# Antibody Fv design against a rhodanese-related sulfurtransferase from Cyclobacteriaceae

Target sequence: MKNIFNNFSKAILLAFVFTFTLQINNASAQEEVKALTPDKFEKATKKSKKAVILDIRTPEEVADGHIEGAEFADFLGDDFEKEISTLDKKKTYYVYCRSAKRTIPATAKMKEMGFKKVFMLEGGLNNWIESGKSVIKPE

Starting Fv, with heavy (HC) and light (LC) chains each numbered sequentially: VH: EVQLVESGPSLVKPSQTLSLTCSVTGDSVTNVISNWIRKFPGNKLEFMGYISPSGSTYYKPSLKSRISITRDTSKNQYFLQLNSVTAEDTATYYCARPHPFYNSPNGPWHYWGQGTSVTVSS VL: DIQMTQTTSSLSASLGDGITISCRASQDVDVFLNWYQQKPDGTVKLLIYYIKFLASGVPSRFSGSGSGTDYSLTISNLEQEDIATYFCQQQYSLPPTFGGGTKLEIK

The predicted pose of the binder on its target:
Amino acid sequence: MKNIFNNFSKAILLAFVFTFTLQINNASAQEEVKALTPDKFEKATKKSKKAVILDIRTPEEVADGHIEGAEFADFLGDDFEKEISTLDKKKTYYVYCRSAKRTIPATAKMKEMGFKKVFMLEGGLNNWIESGKSVIKPE
Amino acid sequence: EVQLVESGPSLVKPSQTLSLTCSVTGDSVTNVISNWIRKFPGNKLEFMGYISPSGSTYYKPSLKSRISITRDTSKNQYFLQLNSVTAEDTATYYCARPHPFYNSPNGPWHYWGQGTSVTVSS
Amino acid sequence: DIQMTQTTSSLSASLGDGITISCRASQDVDVFLNWYQQKPDGTVKLLIYYIKFLASGVPSRFSGSGSGTDYSLTISNLEQEDIATYFCQQQYSLPPTFGGGTKLEIK
Repeated sequence: MKNIFNNFSKAILLAFVFTFTLQINNASAQEEVKALTPDKFEKATKKSKKAVILDIRTPEEVADGHIEGAEFADFLGDDFEKEISTLDKKKTYYVYCRSAKRTIPATAKMKEMGFKKVFMLEGGLNNWIESGKSVIKPE
Repeated sequence: EVQLVESGPSLVKPSQTLSLTCSVTGDSVTNVISNWIRKFPGNKLEFMGYISPSGSTYYKPSLKSRISITRDTSKNQYFLQLNSVTAEDTATYYCARPHPFYNSPNGPWHYWGQGTSVTVSS
Repeated sequence: DIQMTQTTSSLSASLGDGITISCRASQDVDVFLNWYQQKPDGTVKLLIYYIKFLASGVPSRFSGSGSGTDYSLTISNLEQEDIATYFCQQQYSLPPTFGGGTKLEIK
């Protein structure tokens, strides 16, 4: 919740809040998909068996290494929407690509399709690796 | 369903100010970015500028000295003013806005008005 | 500004044909590429966004592809209602910019 307090906070903060009012007064509007740091992403995905790691990179990229336990749906592939439409929308999805550019439209589409909880990896797999996190190669 | 309707004069004399209104129904003008786009004779489209939910504006640099985008939240409208017009400003003017899931100043724009044709001529 | 080039300004094709419209960006625009359709009456609608997502109500005979600087819109099984001008648009940086349009006529 941001700024759900009886709207008073809006009045007191108005002179200062113009730079702060990114989603205020749209309580019924959809929320922007949050990007998690590698540490938060890793912690969240190890915490719950309902957590799904979704790698939306190309098969060629996946072959070079991916986060252990990831499921795959190539964003650039012809069947992306069809593939994600078969997923259980009640689970929590932790989505990543190489540099977090593909995850922007992909996670927005997932929210539009009714996925309940969707998060993305800040900076993508590049940031994951730079932060010292491990990847594995498919067999 | 979100709907956008442009209104304003169809003929403006050179050196005058072009003023257009976009009337929005089905969503608040403060909910997403609100844009103005125009199409010249010869099928060239040009992004002109936007006003954000917070009231911040951005104008294409080549227009910045002549353009103003404002809004009236009580009427759920936003406005374009283009000063010192010339024949080169003859175009069809569109208001356009994104779907809330894709609320970006750069597009995509899911909702467009019908367009209003403006001729700048003596 | 990023320049968007549609080298083909007009195309003529028969009902039932397939066509491909090309769009080239002056630099890599990644996934930030959209397509719009302008009907002869001047109305404009979003057709495809983020390279490949179909906008609401757009038939599956429309598809988009591309990466880097080269993008395509493909229309299969052309129908009379497809008479329009098609524009690509980059969403990578401000100001957003459009290609010059490709006018489709059906004979």

All structures and binding effects described here were predicted by computation, and none was measured.

## Step 1. LC Y49E + F53G

In the starting design, the first incumbent, LC framework residue Y49 hydrogen-bonded to target K109, while LC F53 in CDR-L2 lay against target F75, F80, E81, P105 and K109. The double swap was predicted to diminish binding sharply. The model could not place the variant reliably. Glycine probably left a hydrophobic patch uncovered, although the glutamate may also have contributed.

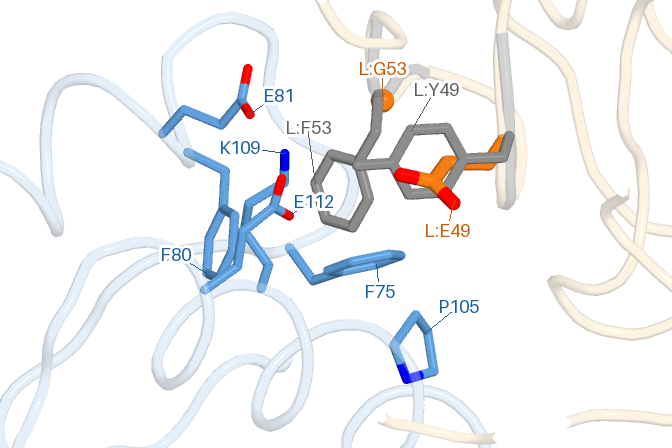
LC Y49E + F53G overlaid on the earlier pose near target F75, F80 and K109, with old side chains gray, new ones orange and target residues blue. Only one of the repeated predictions is pictured each time, with dashes for its possible hydrogen bonds; only those that persist from model to model count as bonds in the text.

## Step 2. LC Y50W + F53L

LC Y50 in CDR-L2 rested on target P105, and LC F53 covered the patch around target F75 and F80. This variant ranked far worse and had no dependable docking arrangement. Both swaps retained hydrophobic character, suggesting that shape mattered: tryptophan may have crowded the proline, or leucine may have replaced a flat ring poorly.

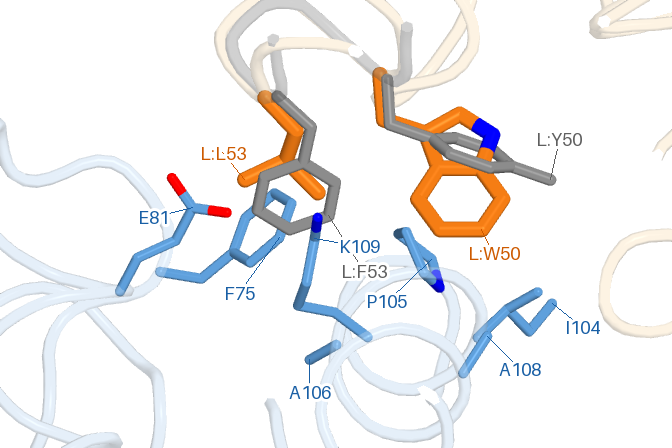
LC Y50W + F53L superposed on the earlier pose beside target F75, P105 and K109.

## Step 3. HC F101P + LC D30E

HC F101 in CDR-H3 touched target Q30 and E112, and LC D30 in CDR-L1 touched target K101. The modelled interface deteriorated greatly. The HC proline contacted target A108 and E112, and the LC glutamate formed a salt bridge with target K101. Any benefit of that charge pair may have been outweighed by the missing aromatic ring or by proline's constraint on the loop.

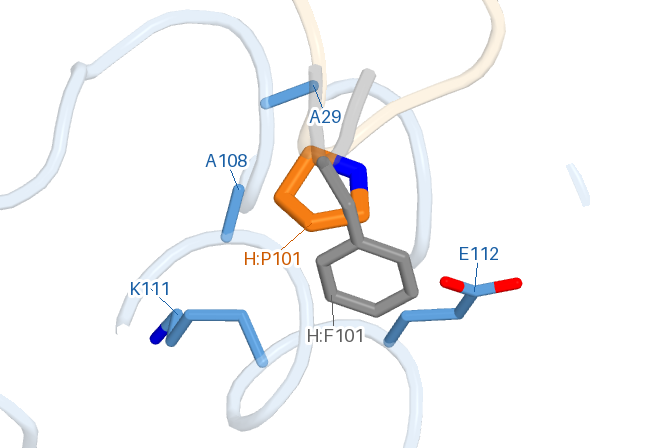
HC F101P near target A108, K111 and E112, with the old binder overlaid on the new pose.

## Step 4. LC V29I + L33F

Neither LC V29 nor LC L33, both in CDR-L1, made persistent contact with the target. Enlarging them was predicted to boost binding, and the variant became the incumbent. The new side chains also stayed off the target, but the pose shifted and HC F101 gained contact with target K111. Altered packing within the antibody may have repositioned the binding loops, though neither swap was tested alone.

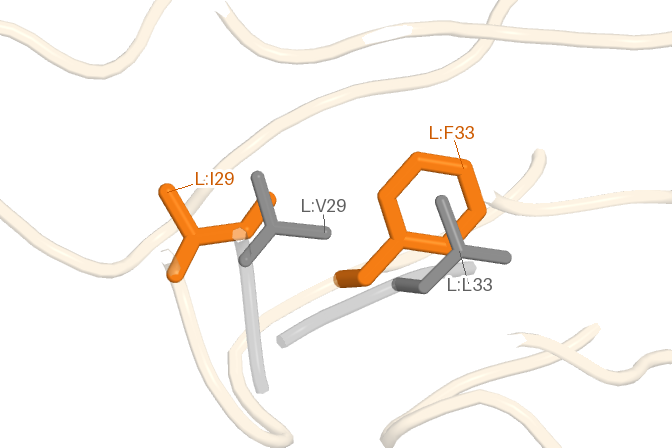
LC V29I + L33F, with no target residue near enough to show.

## Step 5. LC F32V + Y92F

LC F32 in CDR-L1 lay against target K101 and I104, whereas LC Y92 in CDR-L3 only grazed target K101. By the model, the variant was much less likely to bind than the incumbent, and its placement was uncertain. Valine probably could not cover the lysine's aliphatic stem as a ring could, but loss of the tyrosine hydroxyl may have mattered too.

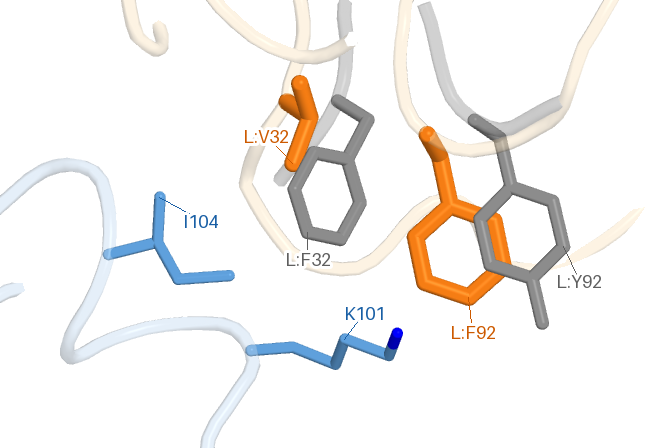
LC F32V + Y92F beside target K101 and I104.

## Step 6. LC D30N + Y50V

LC D30 contacted target K101, and LC Y50 contacted target P105. The pair of swaps ranked far worse, with no trustworthy pose. It removed both a negative charge near a lysine and an aromatic face against a proline, and either loss could explain the result.

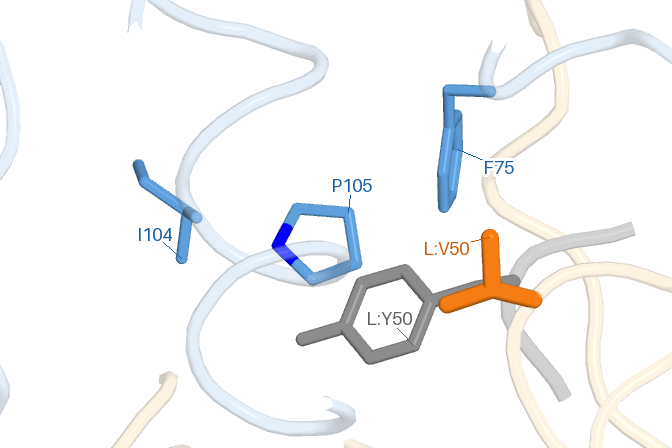
LC Y50V near target F75, I104 and P105.

## Step 7. HC Y102R + LC Y50R

HC Y102 in CDR-H3 touched target A108 and E112 and hydrogen-bonded to the latter, while LC Y50 sat on target P105. A steep drop in binding was predicted, and the model found no convincing complex. Although arginine could in principle pair with target E112, these swaps traded aromatic packing for positive charge beside a lysine-rich helix, probably an unfavorable exchange.

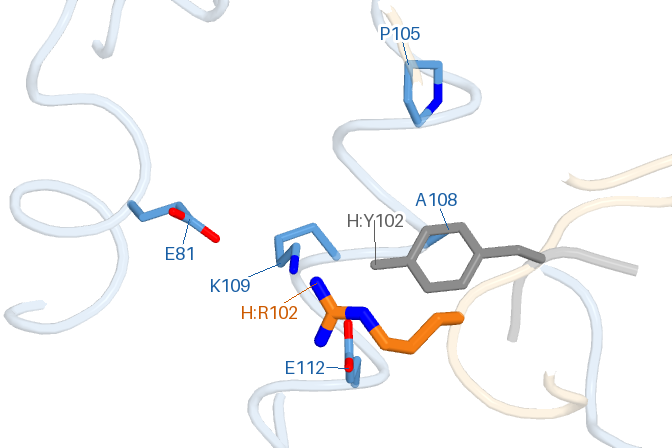
HC Y102R overlaid on the earlier pose near target A108, K109 and E112.

## Step 8. HC F101V + Y102L

In the incumbent, HC F101 met target K111 and E112, and HC Y102 retained its contact with target A108 and its hydrogen bond to target E112. The modelled interface deteriorated severely, leaving the binding geometry unresolved. Smaller aliphatic side chains presumably covered less of the helix, and leucine could not supply the hydrogen bond.

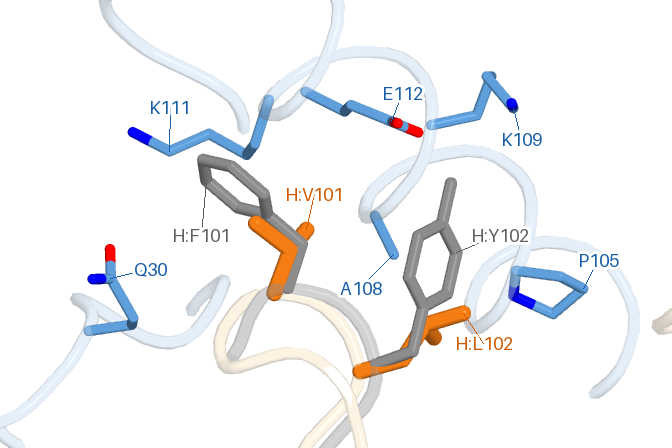
HC F101V + Y102L superposed on the earlier pose beside target A108, K111 and E112.

## Step 9. LC K52W

LC K52 in CDR-L2 hydrogen-bonded to the backbone of target F75 and G77. The tryptophan variant ranked far worse. Its ring lay against target F75 and L76, but the pose moved, separating LC V31 from target R102, LC F32 from target I104 and LC F53 from target E81. The bulky indole may have displaced its neighbors from their contacts.

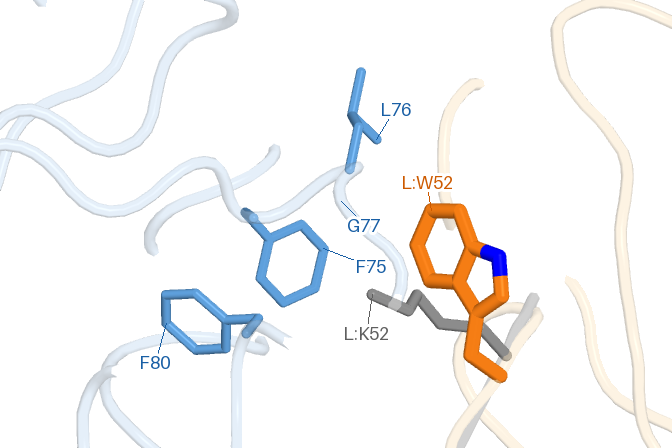
LC K52W beside target F75, L76 and G77.

## Step 10. HC I33Y

HC I33 in CDR-H1 had no lasting target contact. With tyrosine there, the design was more likely to bind, by the model, and it was carried forward as the incumbent. The pose shifted, yet the tyrosine did not engage the target either. The contacts did not explain the gain, which was presumably indirect.

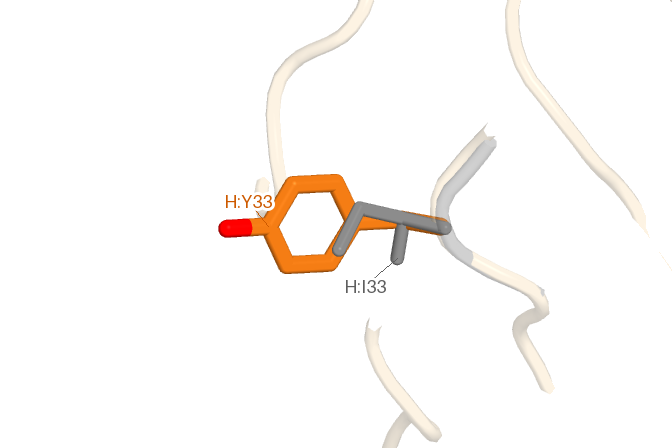
HC I33Y, with the old binder overlaid on the new pose and no target residue within drawing range.

## Step 11. LC D30Q

LC D30 still lay against target K101. Glutamine was predicted to diminish binding. It kept that contact in a shifted pose, so the cost may have come from losing the attraction to the lysine or from the longer side chain. Because glutamate had also appeared in a poorer variant, negative charge alone may not suffice here.

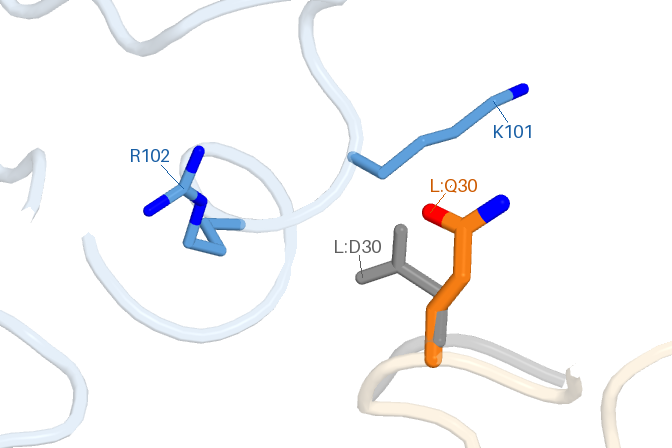
LC D30Q next to target K101 and R102.

## Step 12. HC P53S + LC K52V

HC P53 in CDR-H2 made no regular target contact. LC K52 now touched target L76 and hydrogen-bonded to the backbone of target F75, L76 and G77. The modelled interface improved, and both swaps entered the incumbent. The serine stayed off the target, while the valine nestled against target F75 and L76; the pose shifted and LC F53 lost target E81. The lysine's hydrogen bonds were thus dispensable in this combination. A compact hydrophobic group may suit this loop better than tryptophan, but the gain could not be assigned to either swap.

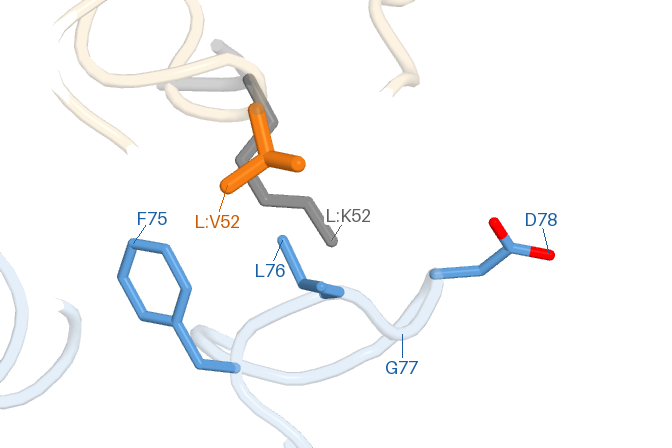
LC K52V beside target F75, L76 and G77.

## Step 13. LC V31E + I51F

LC V31 in CDR-L1 contacted target R102 and P105, and LC I51 in CDR-L2 brushed target L76. The variant was far less likely to bind, by the model, and could not be docked with confidence. Despite the nearby arginine, glutamate may have been ill suited to a spot against proline, or phenylalanine may have crowded CDR-L2.

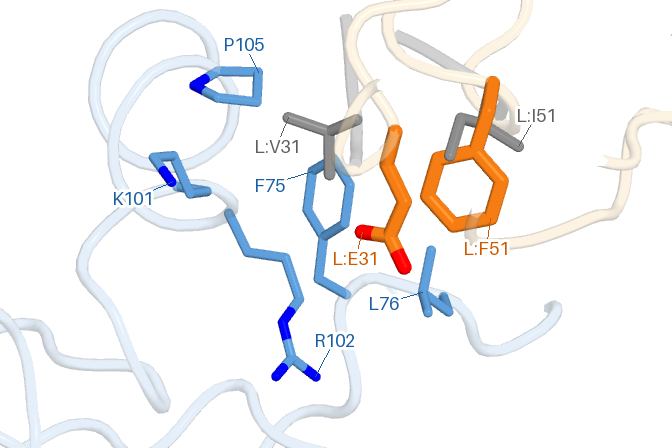
LC V31E + I51F overlaid on the earlier pose near target L76, R102 and P105.

## Step 14. HC Y102W + LC Y49K

HC Y102 lay against target A108, K109 and E112, hydrogen-bonding to the last two, and LC Y49 hydrogen-bonded to target K109. Together the swaps ranked far worse. Tryptophan added contact with target P105 and kept the bond to E112 but lost the bond to K109, while the new lysine made no stable contact. The pose shifted, and HC F101 lost target K111. Repulsion between lysines and the indole's bulk were both plausible causes.

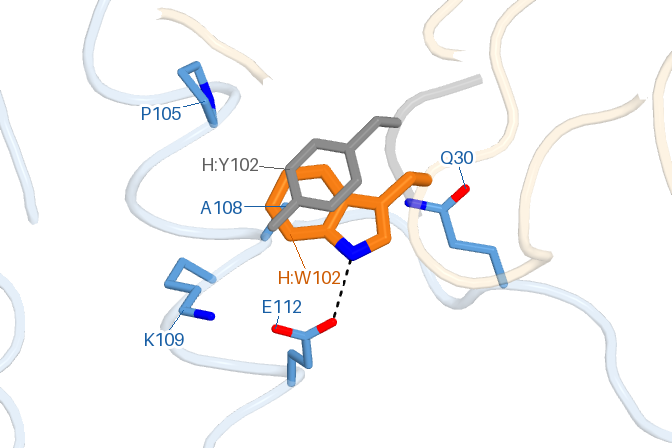
HC Y102W near target P105, A108, K109 and E112.

## Step 15. LC Y49F

LC Y49 hydrogen-bonded to target K109 in the incumbent. Removing its hydroxyl left predicted binding essentially unchanged, and the incumbent was retained. Phenylalanine only skimmed target K109 in a shifted pose. The hydrogen bond therefore seemed to contribute little, suggesting that its loss alone did not account for steps 1 and 14.

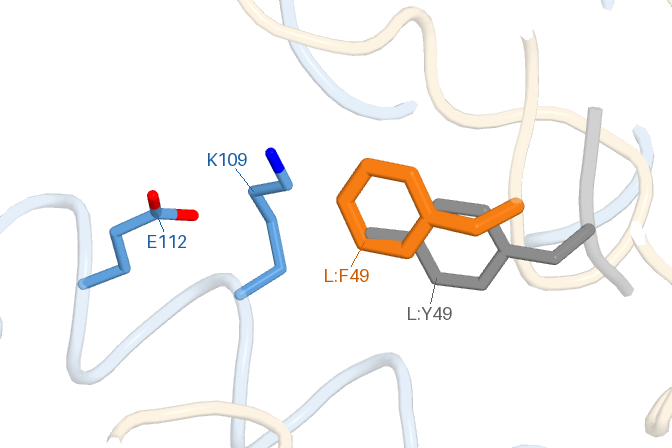
LC Y49F beside target K109 and E112.

## Final design and target preferences

The best design came from step 12 and carried HC I33Y + P53S and LC V29I + L33F + K52V. It ranked far better than the start, with a confidently modelled interface.

Final sequence: VH: EVQLVESGPSLVKPSQTLSLTCSVTGDSVTNVYSNWIRKFPGNKLEFMGYISSSGSTYYKPSLKSRISITRDTSKNQYFLQLNSVTAEDTATYYCARPHPFYNSPNGPWHYWGQGTSVTVSS VL: DIQMTQTTSSLSASLGDGITISCRASQDIDVFFNWYQQKPDGTVKLLIYYIVFLASGVPSRFSGSGSGTDYSLTISNLEQEDIATYFCQQQYSLPPTFGGGTKLEIK

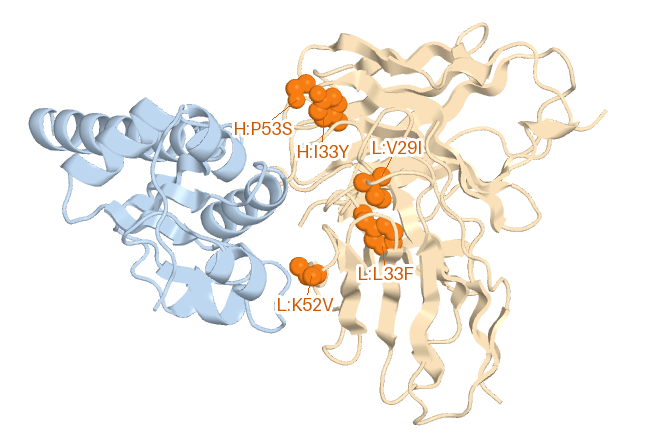
The final complex, with the target pale blue, the binder pale orange and side chains differing from the start as orange spheres.

The predictions favored aromatic coverage of the target helix spanning K101 to E112: LC F32 against target K101, LC Y50 against target P105, HC F101 against target K111 and E112, and HC Y102 against target A108, with hydrogen bonds to target K109 and E112. LC F53 linked this helix to target F75 and F80. Compact residues completed the site, with LC D30 beside target K101, LC V31 against target R102 and P105, and LC V52 against target F75 and L76. LC position 49 tolerated either tyrosine or phenylalanine.

The predictions disfavored replacing the central rings with smaller residues, introducing tryptophan at the interface and adding positive charge near the target's lysines, although most of this evidence came from paired swaps. Every predicted gain included a swap away from direct contact, so the model favored preserving the aromatic core while adjusting the residues around it.